Refining a minibinder against bacterial thymidylate synthase

The target was a bacterial protein annotated as thymidylate synthase, possibly a single domain of it. Its binding site lay mainly on helices and adjoining loops, mixing charged and hydrophobic side chains.

Target sequence: MIQTDNFEKVEITTQEELRNWLVQNHQQKESVWLVTFKKSIPEKYLSTSQVLDELLCFGWIDGIRRKLDEHRTMQLISPRKVEHWAKTYKD

Starting binder, 87 residues: NEDEDEGLSEEERRRRMRFRRIGQEFNARFVEVEDLQKEAKKKGADEAEVDALRNEFLALYMSFMKTGKADMAAAKAVYEQAAALVQ

This is the structural model for those sequences.
Amino acid sequence: MIQTDNFEKVEITTQEELRNWLVQNHQQKESVWLVTFKKSIPEKYLSTSQVLDELLCFGWIDGIRRKLDEHRTMQLISPRKVEHWAKTYKD
Amino acid sequence: NEDEDEGLSEEERRRRMRFRRIGQEFNARFVEVEDLQKEAKKKGADEAEVDALRNEFLALYMSFMKTGKADMAAAKAVYEQAAALVQ
């Protein structure tokens, strides 16, 4: 049984924070739990679409989603394999 | 319906797919620039210049992500300058 609870949790409250985290960490090999706020906290809310746009631009992929607590959710995010970049580049 | 994607037109979905594809191309090039930076550190030469070019590339990349408008010619030129320094 895979222990996904061992991945680091990274809490992000703005699209710019996510972007900055990815700039610094996009080449890391480890997955992390991306912790974000629900619409109940609108000033910290990030939409699924905003998150996915950031991830895919940086070569990361989204994974399983879990509830963290009343106001927060978390989604496993992972780096993409290098081989995919070679194929994209060829076009 | 708490997701902001709900109700997107087909045009908007195509725009977002194009955005993601261009962003992935920027990222692939950014990885290459960062690899050149690692090579410059190994050689102990041109580190500051390659770092400045990496930062210039990053500014173009982030401008694209903020505005949706890509200057791929400028980004390519920055990459080529960095490659020329390290080779």
């Amino acid at each position: 049984m895979i222990q996904t609870d061992n991945f680091e949790k990274v809490e992000i409250t703005t699209q710019e924070e996510l972007r900055n985290w990815l700039v610094q960490n996009h080449q890391q090999k480890e997955s992390v739990w991306l912790v974000t706020f629900k619409k109940s906290i609108p000033e910290k809310y990030l939409s699924t679409s905003q998150v996915l746009d950031e991830l895919l631009c940086f070569g990361w992929i989204d994974g399983i989603r879990r509830k963290l607590d009343e106001h927060r959710t978390m989604q496993l995010i992972s780096p993409r394999k290098v081989e995919h970049w070679a194929k994209t580049y060829k076009d | 319906n708490e997701d902001e994607d709900e109700g997107l037109s087909e045009e908007e979905r195509r725009r977002r797919m194009r955005f993601r594809r261009i962003g992935q191309e920027f990222n692939a090039r950014f990885v290459e620039v960062e690899d050149l930076q690692k090579e410059a550190k190994k050689k102990g030469a041109d580190e500051a210049e390659v770092d400045a070019l990496r930062n210039e590339f990053l500014a173009l990349y982030m401008s694209f992500m903020k505005t949706g408008k890509a200057d791929m010619a400028a980004a390519k030129a920055v990459y080529e300058q960095a490659a020329a320094l390290v080779q």

The binder's first helix lay along target Asp53, Leu56, Cys57, His26 and Gln27, while its second met target Arg19, Val23 and Phe58. All structures and binding effects here were computed, and none was tested experimentally. Each variant was made from the best design so far, the incumbent, and compared with it. Residues belong to the binder unless marked as the target's.

The first variant combined p.Asn1Pro and p.Glu2Ser, at loop positions without steady target contact, with p.Tyr61Phe in the second helix. Tyr61 had packed against target Phe58 and hydrogen-bonded to the backbone of target Cys57. The result was a predicted gain, and this became the incumbent. Phe61 kept the packing, suggesting that the hydroxyl was dispensable, though no edit could be credited individually.

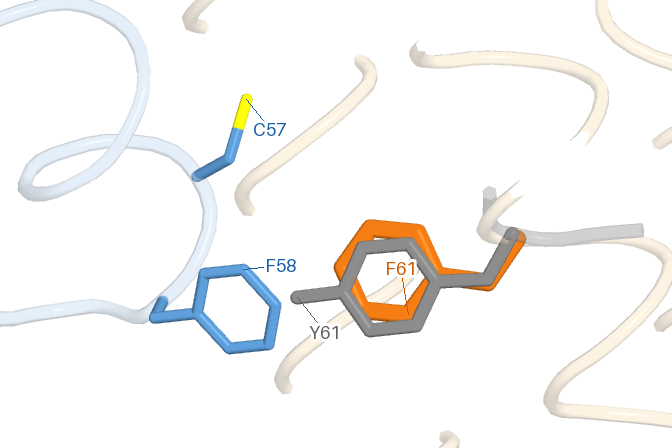
p.Tyr61Phe beside target Cys57 and Phe58, with the old side chain gray, the new one orange and target residues blue. Each close-up shows one of several predicted models, with close polar atoms joined by dashes; the discussion ignores those that don't recur across predictions.

Next came p.Arg20Leu, p.Val31Gly and p.Arg54Trp. Arg20 had formed a salt bridge with target Asp53 and rested on target Leu52 and Leu56; Val31 had met target Gln27 and Val82; Arg54 had grazed target Val23. The variant was far inferior by the score. It could not be placed reliably, perhaps because leucine cannot pair with a charge and glycine weakens helices.

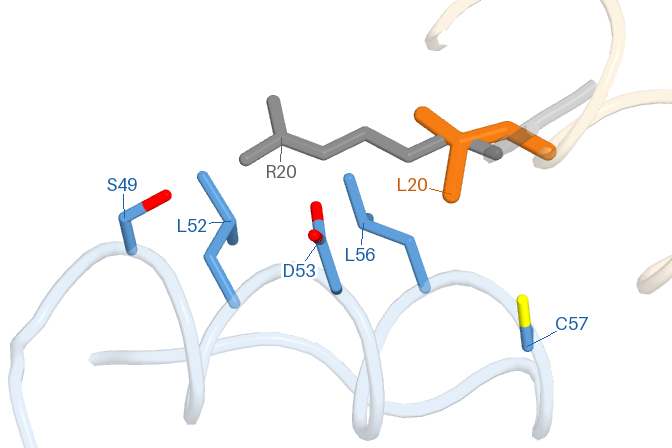
p.Arg20Leu near target Leu52, Asp53 and Leu56.

Another variant joined p.Asp3Ile, away from the target, with p.Asn27Asp and p.Val31Ala. Asn27 had hydrogen-bonded to target His26 and packed on target Cys57 and Phe58, with Val31 a turn further along. A large predicted loss followed. The binding mode was uncertain, but a charge against hydrophobic residues may have been costly.

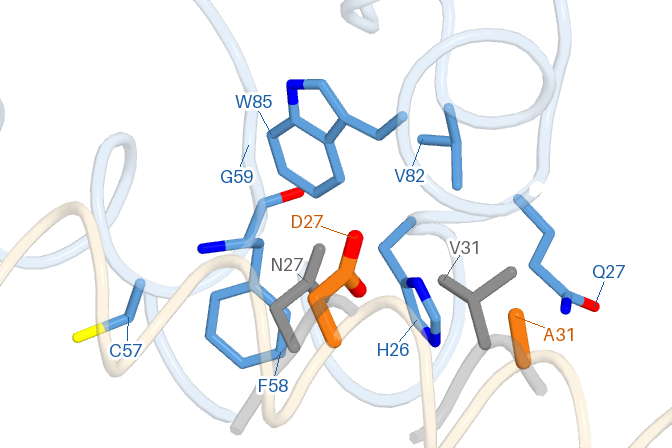
p.Asn27Asp and p.Val31Ala near target His26, Gln27, Phe58 and Val82.

The edits p.Gln24Glu, p.Asn27Phe and p.Met65Leu replaced Asn27 again, along with Gln24, a hydrogen-bond donor to the target Leu56 backbone, and Met65, which lay against target Arg19, Glu54, Cys57 and Phe58. Together they were predicted to destabilize the complex greatly. Glu24, unable to donate that bond, met target Trp85 instead. Phe27 spread across target His26 and Cys57 through Gly59, and Leu65 lacked the target Glu54 contact. Blame could not be assigned.

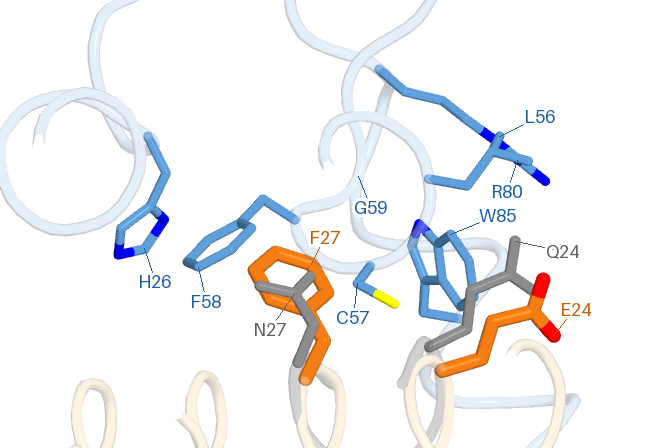
p.Asn27Phe and p.Gln24Glu near target His26, Leu56, Phe58 and Trp85.

With p.Glu25Pro, p.Arg29Met and p.Phe61Asn, the old residues had touched target Tyr89, nothing steadily, and target Phe58, respectively. This variant scored as far inferior. No dependable placement emerged; proline may have disrupted the first helix, and asparagine offered little hydrophobic surface.

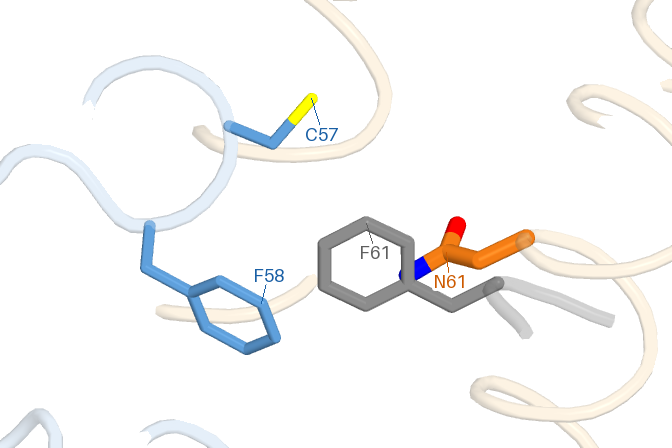
p.Phe61Asn near target Cys57 and Phe58, with the variant overlaid on the earlier pose.

The single edit p.Asn27Met replaced the amide bonded to target His26 and lying beside target Cys57 and Phe58. It brought a predicted loss. Met27 packed on target His26 and Phe58, but apparently did not compensate for losing the hydrogen bond and the target Cys57 contact.

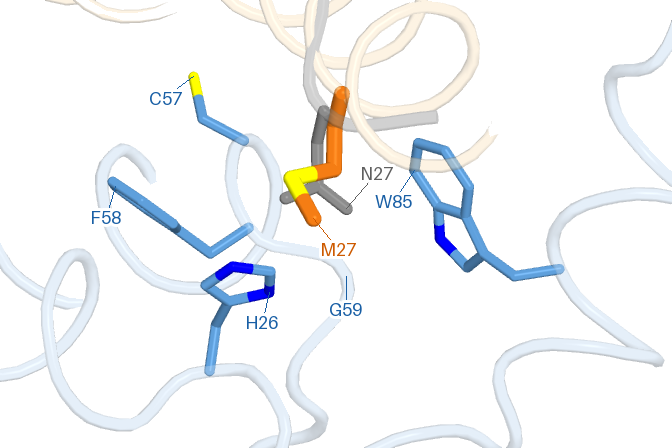
p.Asn27Met near target His26, Cys57 and Phe58.

In the first helix, p.Glu32Tyr changed a residue with no lasting target contact. The variant was superior by the score and became the incumbent. Tyr32 packed against target Tyr89, plausibly adding aromatic contact at the interface's edge.

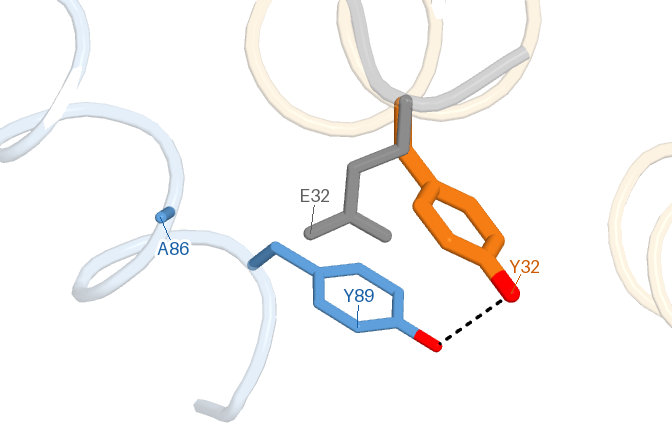
p.Glu32Tyr near target Ala86 and Tyr89.

Then p.Asn27Phe was tried alone. In this incumbent, Asn27 touched target Cys57 and Phe58 without its earlier hydrogen bond. The score was essentially unchanged, and Asn27 stayed. Phe27 kept those contacts and added target His26 and Trp85, so the ring was accommodated without evident benefit.

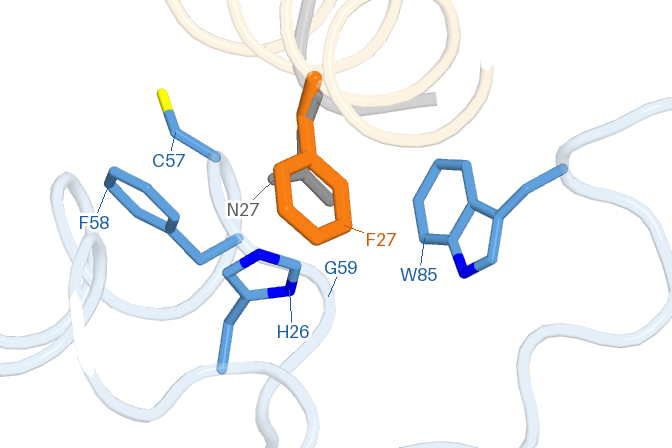
p.Asn27Phe near target His26, Cys57, Phe58 and Trp85.

The edit p.Phe30Tyr added a hydroxyl to the ring resting on target His26. It produced a large predicted loss. Tyr30 kept that contact, while Phe61 gained target Cys57 and Met62 gained target Phe58, but Gln24 lost its backbone bond to target Leu56. Accommodating the hydroxyl may have disturbed the wider fit.

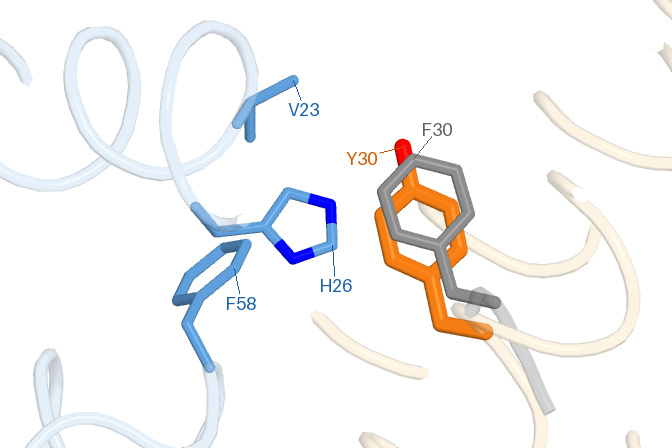
p.Phe30Tyr near target Val23, His26 and Phe58.

Next, p.Arg20Tyr accompanied p.Asn27Phe and p.Met65Leu. Arg20 had paired with target Asp53, while Asn27 and Met65 had shared target Cys57 and Phe58. The combination was predicted to be strongly destabilizing. Tyr20 hydrogen-bonded to target Asp53 but lost the salt bridge and the target Leu52 contact; Phe27 added target His26, and Leu65 kept methionine's partners. Since Phe27 alone had been neutral, suspicion fell on the other edits.

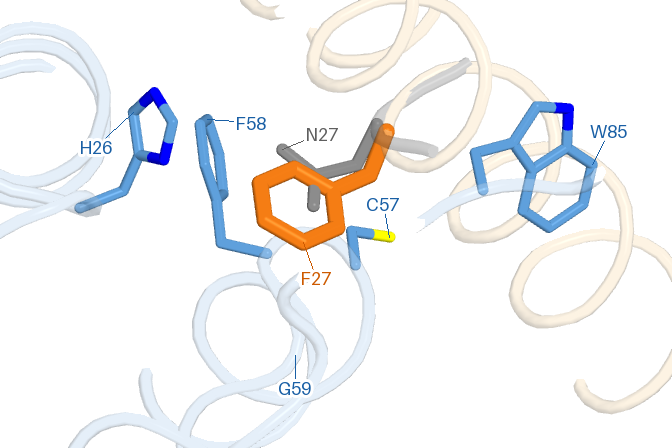
p.Asn27Phe near target His26, Cys57, Phe58 and Gly59.

Another variant combined p.Glu4Pro and p.Gly68Arg, at loop positions lacking steady contacts, with p.Tyr32Lys, which replaced the ring on target Tyr89. It gave a predicted gain and became the incumbent. Pro4 packed on target Thr48 and Leu52, with backbone hydrogen bonding to target Thr48 and Ser49, and Arg68 formed a salt bridge with target Asp53. Lys32 held no steady contact. The loop contacts probably outweighed the lost ring, though neither was tested alone.

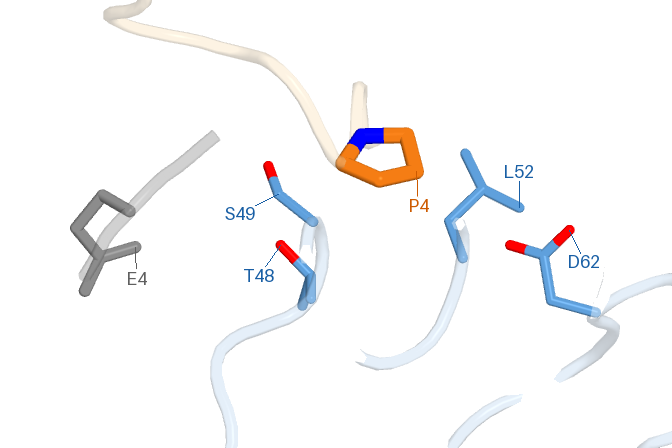
p.Glu4Pro near target Thr48, Ser49 and Leu52, with the old binder overlaid on the new pose.

The edits p.Phe19Pro, p.Arg29Lys and p.Phe30Tyr all fell in the first helix. Phe19 had covered target Asp53 and Cys57, Arg29 had no steady partner, and Phe30 had met target His26. The variant proved far inferior by the score. The binder shifted: Pro19 only brushed target Cys57, Tyr30 bonded to target Gln27, and Asn27 exchanged its regained target His26 bond for backbone bonds to target Leu56 and Cys57. Gln24 and Val31 lost their contacts. A helical proline and the already unfavorable Tyr30 were both plausible causes.

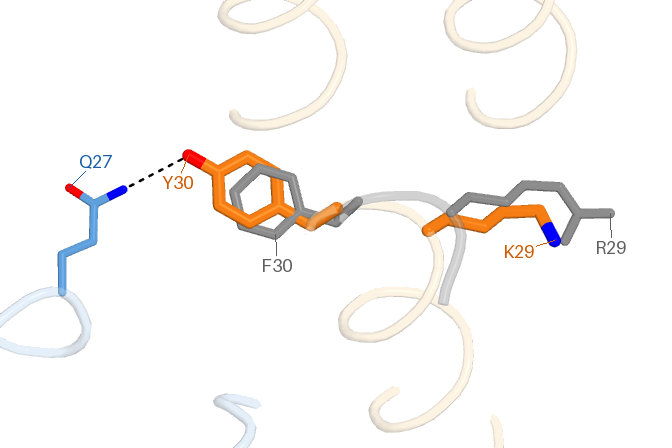
p.Phe30Tyr and p.Arg29Lys with target Gln27, the old binder overlaid on the new pose.

The set p.Arg20Gln, p.Met65Leu and p.Lys66Gly replaced the arginine paired with target Asp53, the methionine on target Arg19, Cys57 and Phe58, and a lysine skimming target Arg19. The predicted loss was large. Gln20 retained only target Leu56, while the other positions kept their contacts. The missing salt bridge may have contributed.

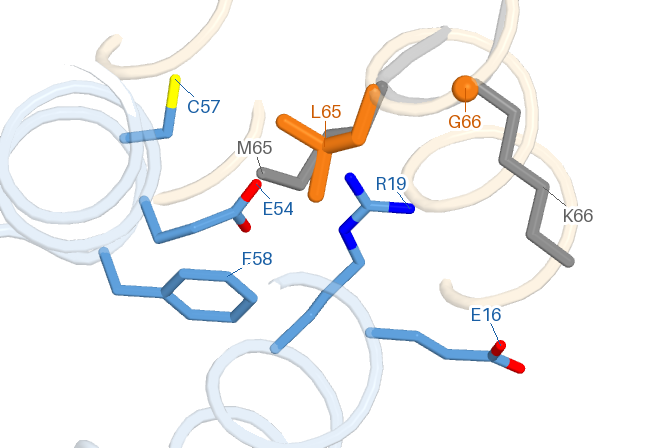
p.Met65Leu and p.Lys66Gly near target Arg19, Cys57 and Phe58.

Then came p.Phe19Trp, p.Gly23Glu and p.Ala28Phe. Phe19 had lain on target Asp53 and Cys57, Gly23 had just reached target Cys57, and Ala28 had no steady contact. These edits were predicted to destabilize the complex severely. The model gave no trustworthy arrangement; larger side chains may have crowded the surface around target Cys57.

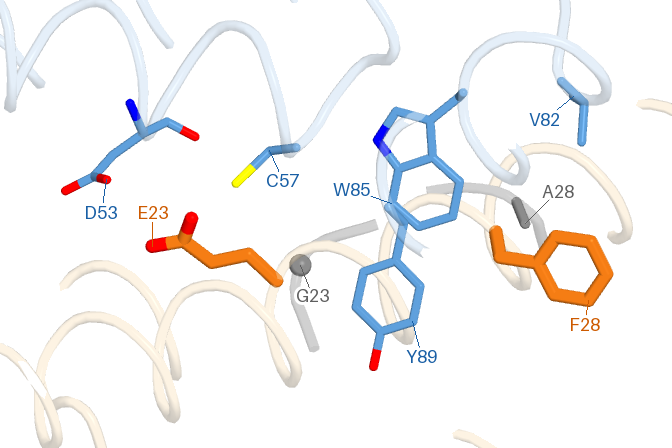
p.Ala28Phe and p.Gly23Glu near target Asp53, Cys57, Trp85 and Tyr89.

In p.Glu25His, p.Val31Tyr and p.Met65Tyr, rings replaced a glutamate then free of the target, the valine on target Gln27, and the methionine on target Arg19, Cys57 and Phe58. The score rated this variant far inferior. His25 and Ala28 reached target Tyr89, and Tyr31 moved to target Val82. Tyr65 bonded to target Glu54 but left target Arg19 and Phe58, while Met62 lost target Val23. Peripheral contacts seemingly could not replace central packing.

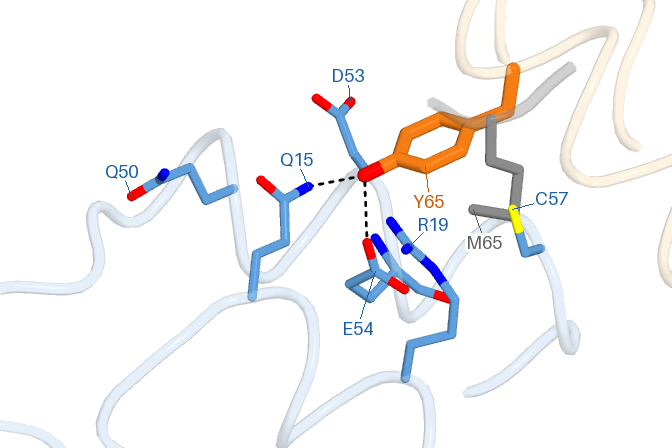
p.Met65Tyr near target Arg19, Glu54 and Cys57, with the old binder overlaid on the new pose.

On its own, p.Met65Leu exchanged the flexible chain against target Arg19, Cys57 and Phe58 for a branched one. A large predicted loss resulted. Leu65 kept the same partners, although Pro4 lost target Leu52. These contacts hardly explained the size of the loss; methionine's shape may simply have fitted better. This edit could also have burdened the earlier variants carrying it.

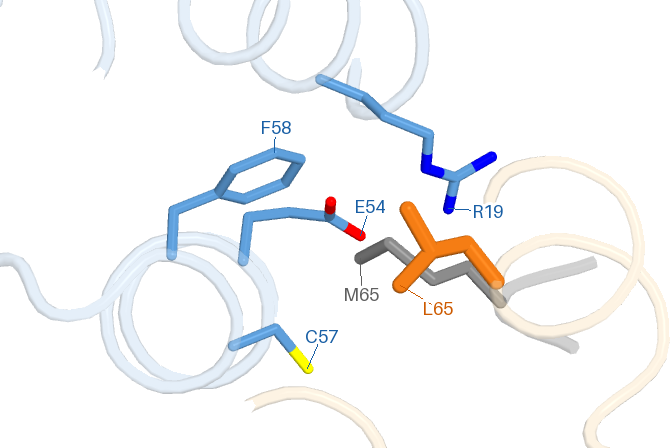
p.Met65Leu near target Arg19, Glu54, Cys57 and Phe58.

The edit p.Met65Gln put an unbranched polar chain against the same target residues. It was predicted to destabilize the complex greatly. Gln65 kept target Arg19 and Cys57 and bonded to target Glu54, but lost target Phe58, and Gln24's backbone bond disappeared. With leucine and tyrosine, this suggested that the position needed both flexibility and hydrophobicity.

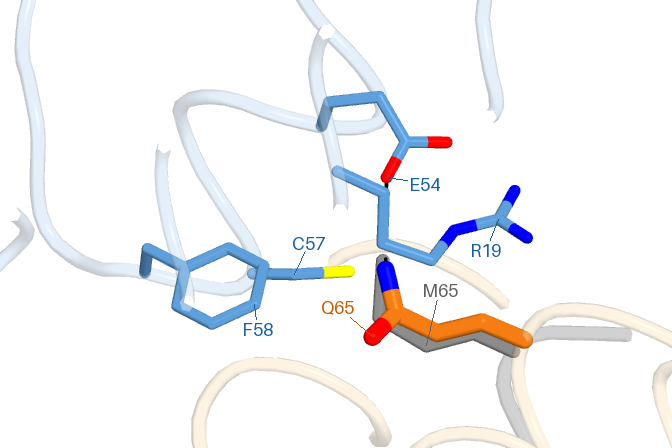
p.Met65Gln near target Arg19, Glu54, Cys57 and Phe58.

The best design overall carried p.Asn1Pro, p.Glu2Ser, p.Glu4Pro, p.Glu32Lys, p.Tyr61Phe and p.Gly68Arg. It was far superior to the start by the score, with a confidently predicted interface.

Final binder: PSDPDEGLSEEERRRRMRFRRIGQEFNARFVKVEDLQKEAKKKGADEAEVDALRNEFLALFMSFMKTRKADMAAAKAVYEQAAALVQ

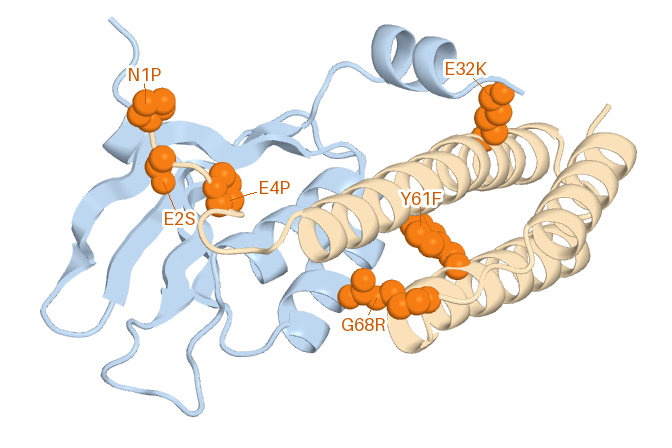
The final complex, with the target pale blue, the binder pale orange and side chains differing from the start as orange spheres.

For this target, the predictions favored hydrophobic cover over target Val23, Cys57 and Phe58, supplied by Phe19, Leu58, Phe61, Met62 and especially Met65. They favored positive charge around target Asp53, from Arg16, Arg20 and Arg68, and a Pro4 loop against target Thr48, Ser49 and Leu52. Gln24 supplied an amide for the target Leu56 backbone, while Asn27, Phe30, Val31 and Glu34 met target His26 and Gln27 with mixed polar and nonpolar contacts. Position 27 tolerated phenylalanine better than methionine. The clearest things to avoid were tyrosine at 30 and leucine or glutamine at 65. Combined edits also cautioned, less conclusively, against replacing Arg20, putting proline within the first helix, or adding bulk beside target Cys57 at positions 19 and 23.